The site on small ribosomal subunit protein bS20, from a Chloroflexota bacterium, posed a problem of mixed chemistry. Its helices displayed leucine, valine and alanine side chains among arginines, aspartates and a lysine, so a binder had to cover a greasy patch while accommodating charges of both signs.

Target sequence: MALSNQAKKRVRQNKKSEDHNRTLRSRLSRSIRLVFQAIDDKDEKANDLIKDAQSNLDRAAKKNIIHKNKAARTKSRIDKYLNKSK

Starting nanobody sequence: QVQLQESGGGLVQAGGSLRLSCAASGISFSDAFVAWYRQTPGKQRERIAIIIADGMISYVDSVKGRFTISRDDAKNTMYLQMNSLIPEDTAVYYCNLIRFRGGVSLNFWGRGTQVTVSS

A model of the two together, with the target as the first chain:
Amino acid sequence: MALSNQAKKRVRQNKKSEDHNRTLRSRLSRSIRLVFQAIDDKDEKANDLIKDAQSNLDRAAKKNIIHKNKAARTKSRIDKYLNKSK
Amino acid sequence: QVQLQESGGGLVQAGGSLRLSCAASGISFSDAFVAWYRQTPGKQRERIAIIIADGMISYVDSVKGRFTISRDDAKNTMYLQMNSLIPEDTAVYYCNLIRFRGGVSLNFWGRGTQVTVSS
């Protein structure tokens, strides 16, 4: 049985929104990985980049790009990574 | 040779807008940290906006909501759109690019472009 035109539109919009959020999550993860790399290199700017990462994780959780629990776990991982690289 | 070249500075009335550009040659913005800094005489350079790859953007509070950083990978160019300018925004604006490569950071600066905001 064929979907109604309204149902077909909803399916297309839901897929577009989910694809967009997947892209945003992927970009965020890559940016976080680069912040870890700055910590590994012991760059003097690493502390500022950590603050940038924490703020962006909170913003992403507020926009429902990631769940708030994932944001909290990632921030905790950043702190452990920094302490381990000392 | 790696070069960063800023353009788009100038004199503007308070409340006006400018768009700064930073074109890179000899290095790609891919996987780079690119930022705008500004400096007034007698003060240290201040980072005002940064893009970390393409997934994170941060601003200092004094420009948040008025300035927008962006990049165009096809043109290898970073931009700073500056709206609602005030005299306190008067400064030399610098483009900065850092790339981390397994224990060796590559750090490049442009020559700067003057922005003057008159009241």

All structures and binding effects here were computed, and none was measured. Numbering is sequential along each chain and follows no antibody scheme.

In the starting model, the binder's CDR2 loop lay against target Ser31 and Asn56, CDR1 covered target Leu34, and CDR3 reached target Asp41 and Asp43. Framework Arg47 formed a salt bridge with target Asp52.

## Step 1: Phe33 in CDR1

Computationally, the binder carrying phenylalanine 33 to valine bound less well than the starting design. The ring had rested on target Leu34, Val35 and Leu49, and with valine no reliable binding pose emerged. Valine is also hydrophobic, but was probably too short to span that patch. Phenylalanine stayed.

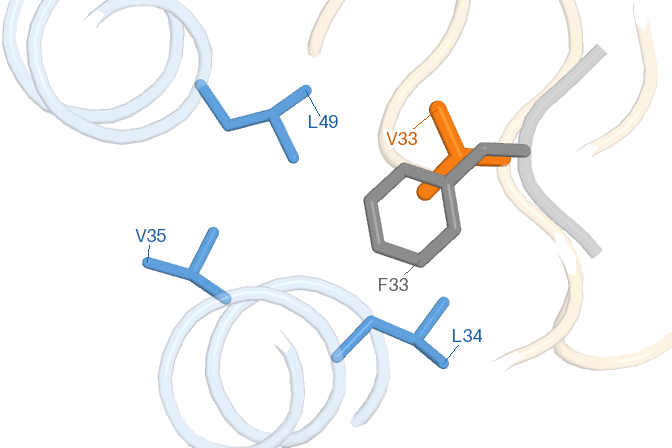
Phenylalanine 33 to valine, with the old side chain in gray, the new one in orange, and target Leu34, Val35 and Leu49 in blue. Dashes in these pictures mark polar contacts in a single prediction; the text counts only contacts that most of the models share.

## Step 2: Val104 in CDR3

Changing valine 104 to histidine improved the predicted grip on the target, and the replacement was carried forward. Both side chains only grazed target Asp41. A polar imidazole may suit an acidic neighbor better than valine does, but no new contact accounted for the gain.

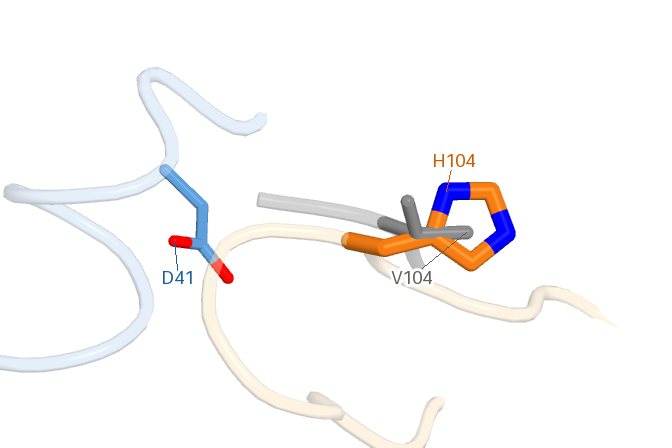
Valine 104 to histidine, beside target Asp41.

## Step 3: Phe33 in CDR1

With phenylalanine 33 changed to glycine, the binder was predicted to be far inferior to the best design so far. The ring had covered target Leu34, Ala38 and Leu49, and the variant could not be placed with confidence. As with valine, the likely cost was lost hydrophobic coverage, and the replacement was dropped.

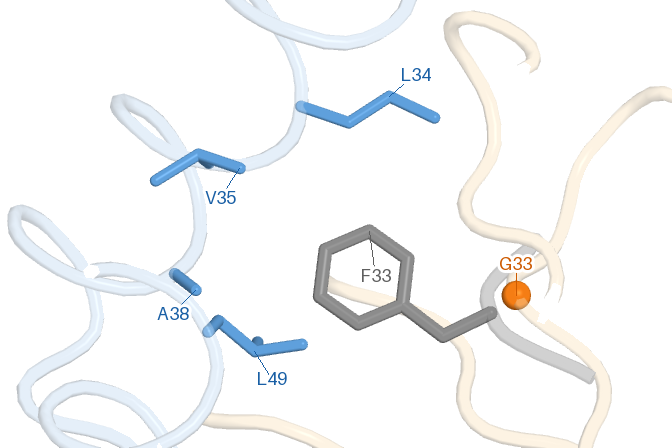
Phenylalanine 33 to glycine, overlaid on the earlier pose with target Leu34, Val35, Ala38 and Leu49.

## Step 4: Ser105 in CDR3

Serine 105 to threonine was tried, and modelled binding dropped sharply. Serine had made a hydrogen bond to target Asp43, whereas the variant had no dependable pose. Threonine keeps the hydroxyl, but its extra methyl may have crowded the loop or turned that hydroxyl away. Serine was retained.

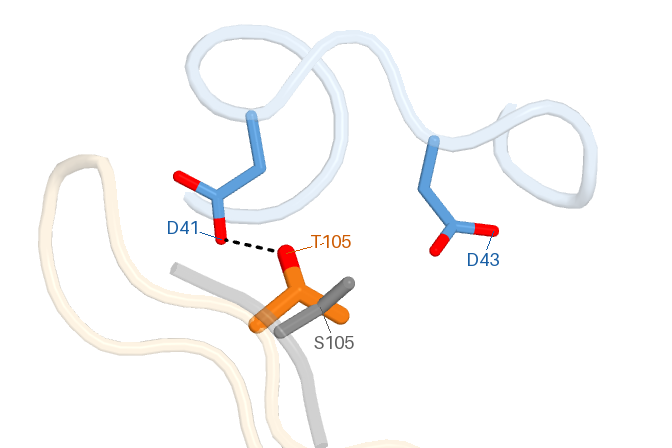
Serine 105 to threonine, near target Asp41 and Asp43.

## Step 5: Gly103 in CDR3

In the calculations, glycine 103 to arginine compared unfavorably with the best design so far and was discarded. The glycine backbone had formed a hydrogen bond with target Asp41. The variant adopted a different pose, with the arginine backbone bonded to target Gln37. Despite the acidic surroundings, glycine's flexibility apparently mattered more than a positive charge.

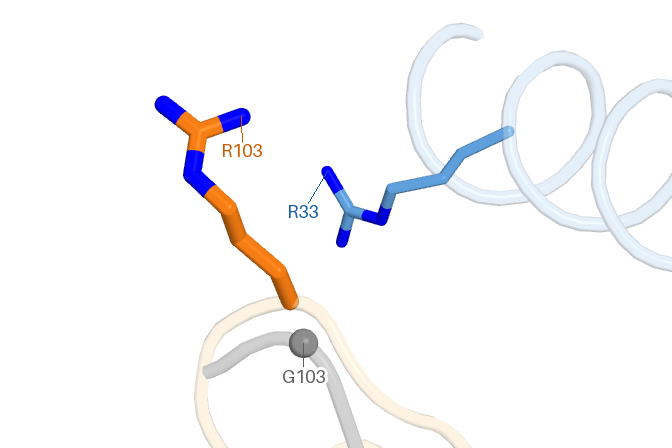
Glycine 103 to arginine, with the old binder laid onto the new pose and target Arg33 drawn.

## Step 6: Ile98 in CDR3

Changing isoleucine 98 to glutamine greatly loosened the predicted grip, so isoleucine stayed. It had leaned against target Lys45, whose charge sits at the end of a long hydrocarbon stem. Glutamine left the pose uncertain, perhaps because a flexible amide substitutes poorly for branched, nonpolar packing.

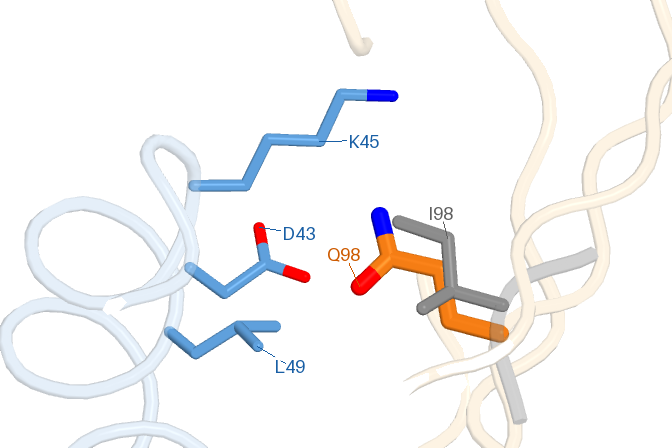
Isoleucine 98 to glutamine, with target Asp43, Lys45 and Leu49.

## Step 7: Ile50 in CDR2

With isoleucine 50 changed to tryptophan, the design was expected to be a much poorer binder and was set aside. Isoleucine had only brushed target Leu49 and Asp52, and tryptophan yielded no credible pose. Light contact need not mean spare room: the large indole may have crowded the interface or neighboring binder residues.

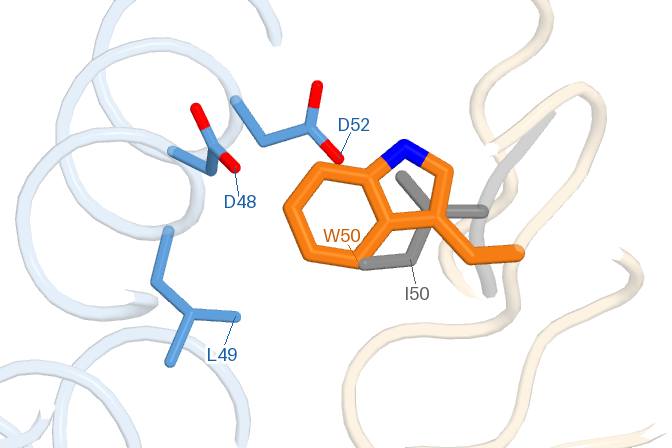
Isoleucine 50 to tryptophan, with target Asp48, Leu49 and Asp52.

## Step 8: Phe100 in CDR3

Phenylalanine 100 to tyrosine was tried, and modelled binding rose. Tyrosine preserved the ring's packing against target Gln37, Ala38, Asp41 and Asp43, and added a hydrogen bond to Asp43. A hydroxyl plausibly suited this boundary between nonpolar and acidic surface.

The gain came even though binder Ile98 no longer packed against target Lys45, and binder Ser105 lost its own hydrogen bond to target Asp43. Tyr100 joined His104 in the best design so far.

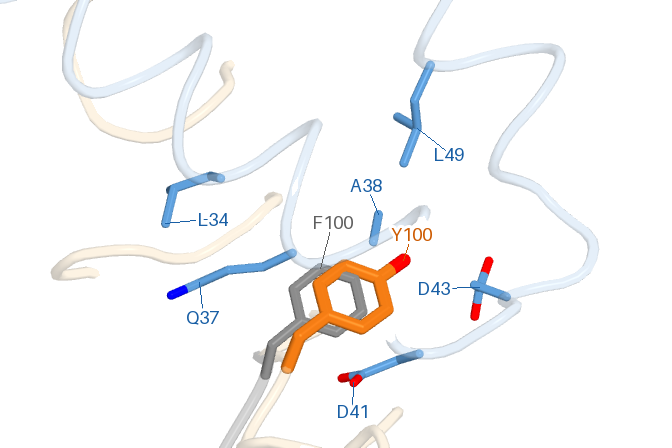
Phenylalanine 100 to tyrosine, among target Leu34, Gln37, Ala38, Asp41, Asp43 and Leu49.

## Step 9: Asp31 in CDR1

Computationally, the binder carrying aspartate 31 to tyrosine bound far less well than the best design so far. Aspartate had formed a salt bridge with target Arg30 and rested against target Leu34. The variant could not be positioned reliably, which might reflect the lost charge, the added bulk or both. Aspartate was kept.

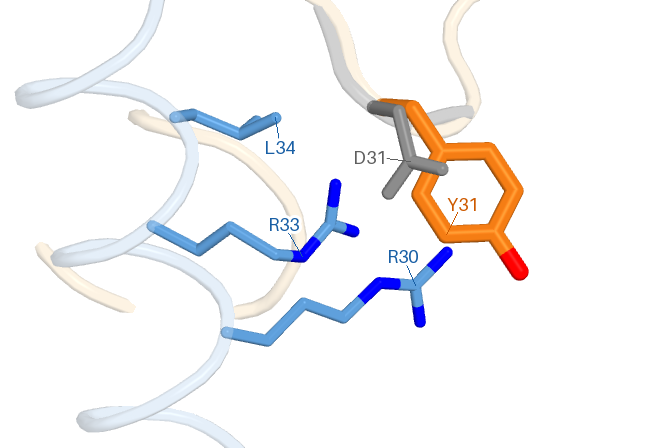
Aspartate 31 to tyrosine, overlaid on the earlier pose with target Arg30, Arg33 and Leu34.

## Step 10: Ile50 in CDR2

Changing isoleucine 50 to proline severely weakened the predicted grip and was not pursued. Isoleucine's glancing contacts with target Leu49 and Asp52 gave way to an unresolved pose. Proline removes a backbone hydrogen bond donor and can distort a strand. Together with the tryptophan result, this suggested that isoleucine helped maintain the shape of the binding face.

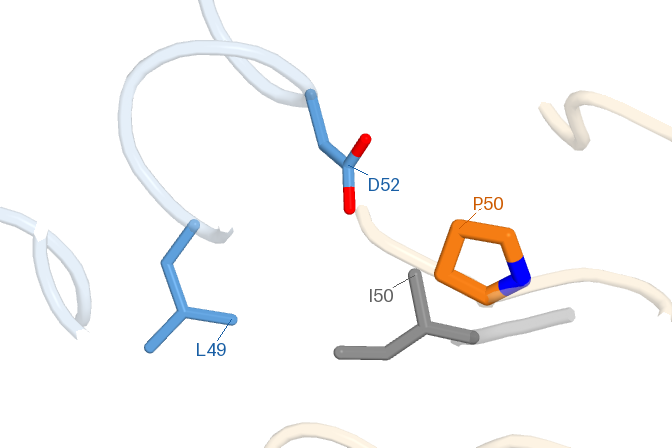
Isoleucine 50 to proline, beside target Leu49 and Asp52.

## Step 11: Ile98 in CDR3

With isoleucine 98 changed to glutamate, the binder was predicted to be far inferior. Isoleucine by now made only marginal contact with target Lys45. Glutamate could in principle pair with that lysine, but no trustworthy pose appeared. Since glutamine had also fared badly, the position probably needed nonpolar bulk, perhaps to support CDR3 itself. Isoleucine remained.

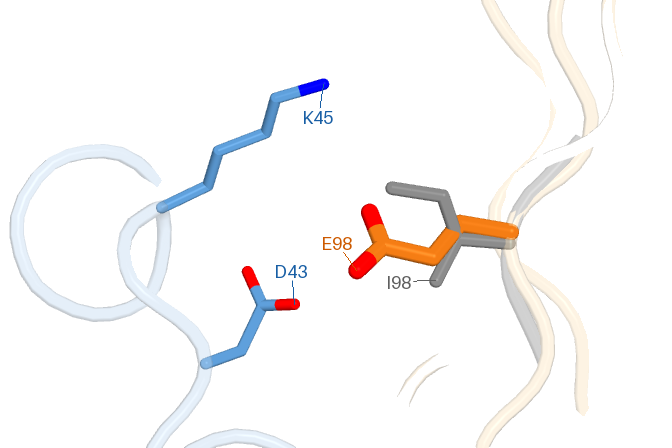
Isoleucine 98 to glutamate, overlaid on the earlier pose with target Asp43 and Lys45.

## Step 12: Ala53 in CDR2

Alanine 53 to glycine was tried in the binder, and computed binding rose, making this the best design so far. Both residues merely skimmed target Ser31 and Leu34. Elsewhere, binder Tyr37 lost a hydrogen bond to target Lys45, binder Ile52 lost its packing against target Leu34, and binder Met56 lost a backbone hydrogen bond to target Ser31.

These contacts did not explain the improvement. Glycine may have let the CDR2 turn settle with less strain.

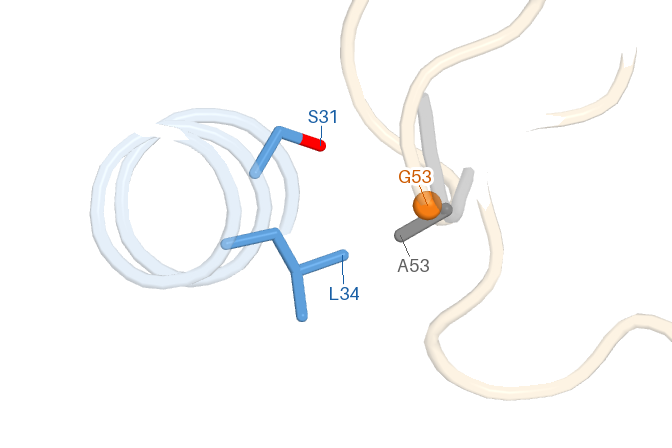
Binder alanine 53 to glycine, beside target Ser31 and Leu34.

## Step 13: Gly53 in CDR2

In the calculations, glycine 53 to tyrosine compared very unfavorably with the best design so far, and glycine stayed. Where glycine had hardly met target Ser31 and Leu34, tyrosine pressed against target Arg30 and Leu34. That arginine also switched its salt bridge from binder Asp54 to binder Asp31. The added packing may have come at the price of a disturbed turn.

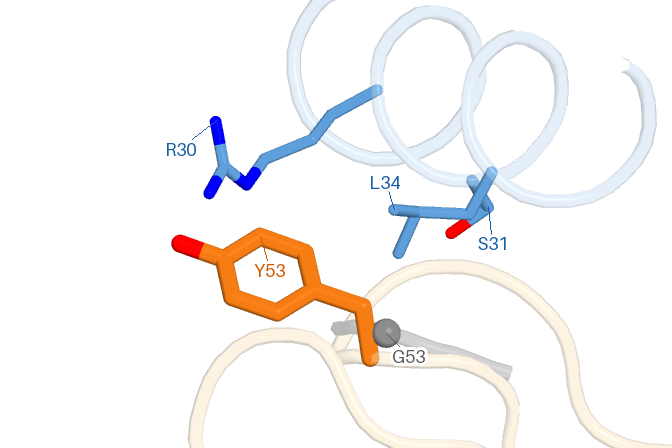
Glycine 53 to tyrosine, with target Arg30, Ser31 and Leu34.

## Step 14: Ile57 in CDR2

Changing isoleucine 57 to leucine left the predicted grip about the same, and the replacement was not adopted. Both residues made backbone hydrogen bonds with target Asn56 and Arg59. An interaction that runs through the main chain would plausibly be indifferent to an exchange of such similar side chains.

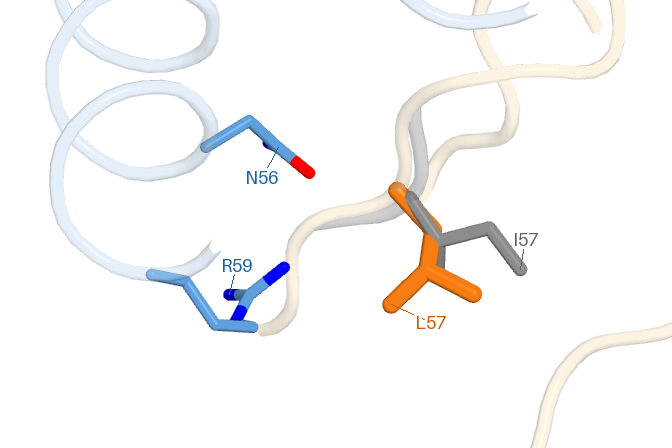
Isoleucine 57 to leucine, with target Asn56 and Arg59.

## Step 15: Tyr100 in CDR3

With tyrosine 100 changed to isoleucine, the design was expected to bind much more weakly, so tyrosine stayed. Isoleucine still met target Gln37 and Ala38, but gave up the packing against target Asp41, Asp43 and Leu49 and the hydrogen bond to Asp43. Binder Arg101 also lost its backbone hydrogen bond to target Asp41.

Binder Phe33 and Ile52 gained packing against target Ala38 and Leu49, respectively, and binder Tyr37 regained its bond to target Lys45. These gains apparently could not make up for the ring's reach.

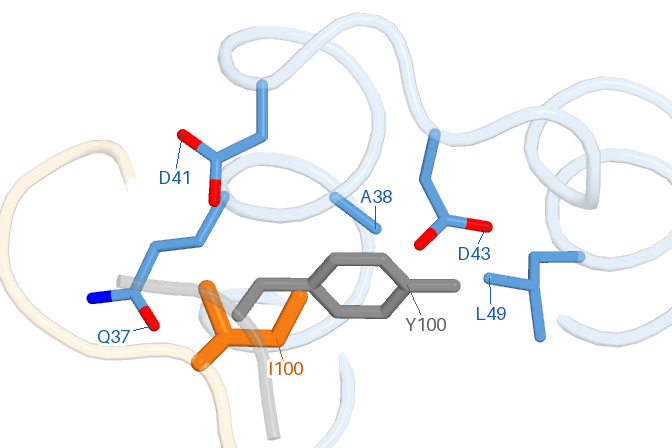
Tyrosine 100 to isoleucine, among target Gln37, Ala38, Asp41, Asp43 and Leu49.

## Step 16: Gly53 in CDR2

Glycine 53 to proline was tried, and modelled binding fell steeply. Glycine had sat lightly against target Ser31 and Leu34, while the proline variant found no convincing pose. Proline's constrained backbone probably conflicted with the turn, consistent with glycine having outperformed alanine and tyrosine. Glycine was retained.

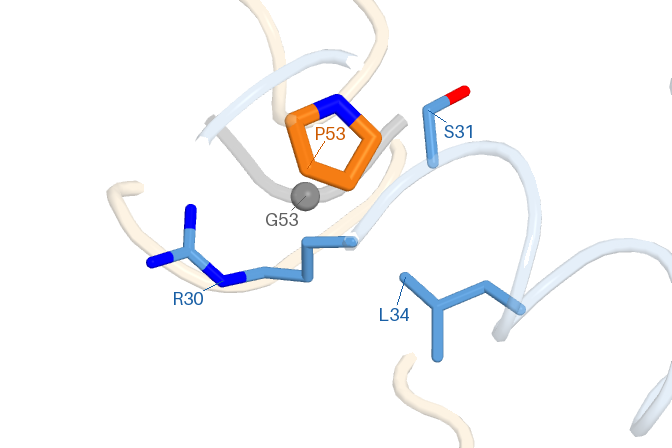
Glycine 53 to proline, near target Arg30, Ser31 and Leu34.

## Step 17: Gly55 in CDR2

Computationally, the binder carrying glycine 55 to histidine bound far worse than the best design so far and was dropped. Histidine lay against target Leu24, Arg27 and Leu28, but lacked glycine's backbone hydrogen bond to target Ser31. The close backbone approach that glycine allows seemed to be worth more than the extra side chain contact.

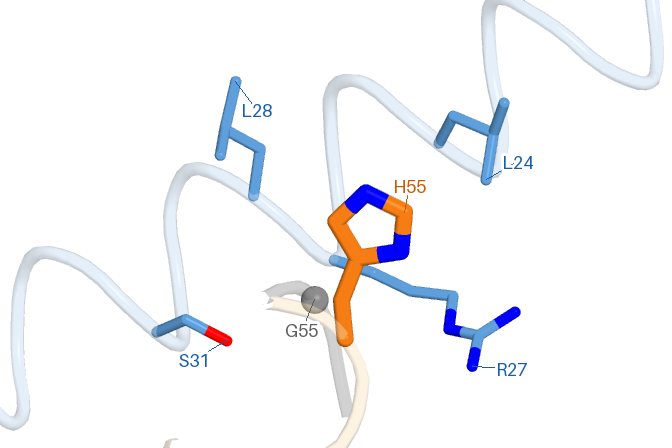
Glycine 55 to histidine, with target Leu24, Arg27, Leu28 and Ser31.

## Step 18: Ser58 in CDR2

Changing serine 58 to arginine greatly loosened the predicted grip. Serine had nestled against target Asp52, forming hydrogen bonds with it and with target Asn56. Arginine offered a complementary charge but produced no well-defined pose, probably because it was too long for a space that suited a small hydroxyl. Serine stayed.

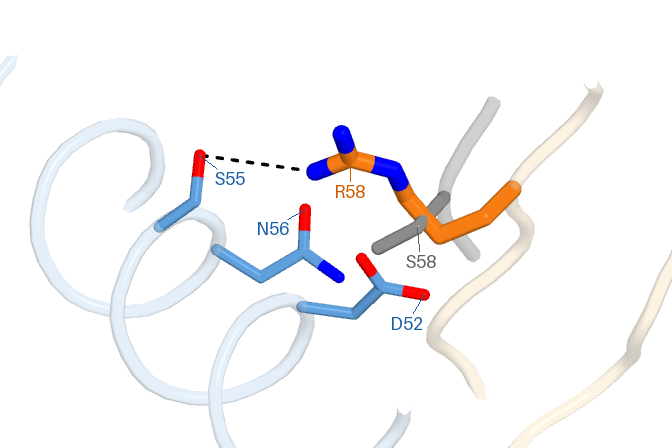
Serine 58 to arginine, with target Asp52, Ser55 and Asn56.

## What the predictions favored

The best design overall combined valine 104 to histidine, phenylalanine 100 to tyrosine and alanine 53 to glycine. It had a confidently modelled interface and was predicted to bind far better than the starting nanobody.

Final sequence: QVQLQESGGGLVQAGGSLRLSCAASGISFSDAFVAWYRQTPGKQRERIAIIIGDGMISYVDSVKGRFTISRDDAKNTMYLQMNSLIPEDTAVYYCNLIRYRGGHSLNFWGRGTQVTVSS

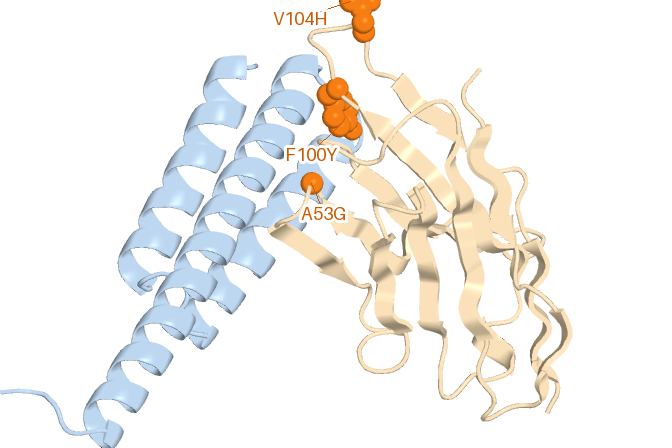
The whole final complex, with the target in pale blue, the binder in pale orange and the side chains that differ from the start as orange spheres.

The predictions favored aromatic coverage of the hydrophobic patch. Binder Phe33 spanned target Leu34, Val35 and Leu49, while binder Tyr100 reached the acidic edge and bonded to target Asp43. Binder Ile52 and Met56 added nonpolar packing, and binder Arg47 and Asp54 paired with target Asp52 and Arg30, respectively, although none of those four binder positions was varied.

Around this core, the models favored small residues and backbone hydrogen bonds. Binder Gly55 met target Ser31, the backbone of binder residues 101 to 103 engaged target Asp41, and binder Ser58 supplied a compact hydroxyl for target Asp52 and Asn56. The binder also did best with Gly53, His104, Asp31, Ser105, Ile50 and Ile98, even though none was a main contact in the final model. Position 57 accepted either isoleucine or leucine.

The replacements to avoid, on these predictions, were those that removed the rings at binder positions 33 and 100, made 98 polar, or added bulk or rigidity at 50, 53 and 55. Introducing a charge simply because its opposite lay nearby was disfavored at 58, 98 and 103, where fit appeared to matter more.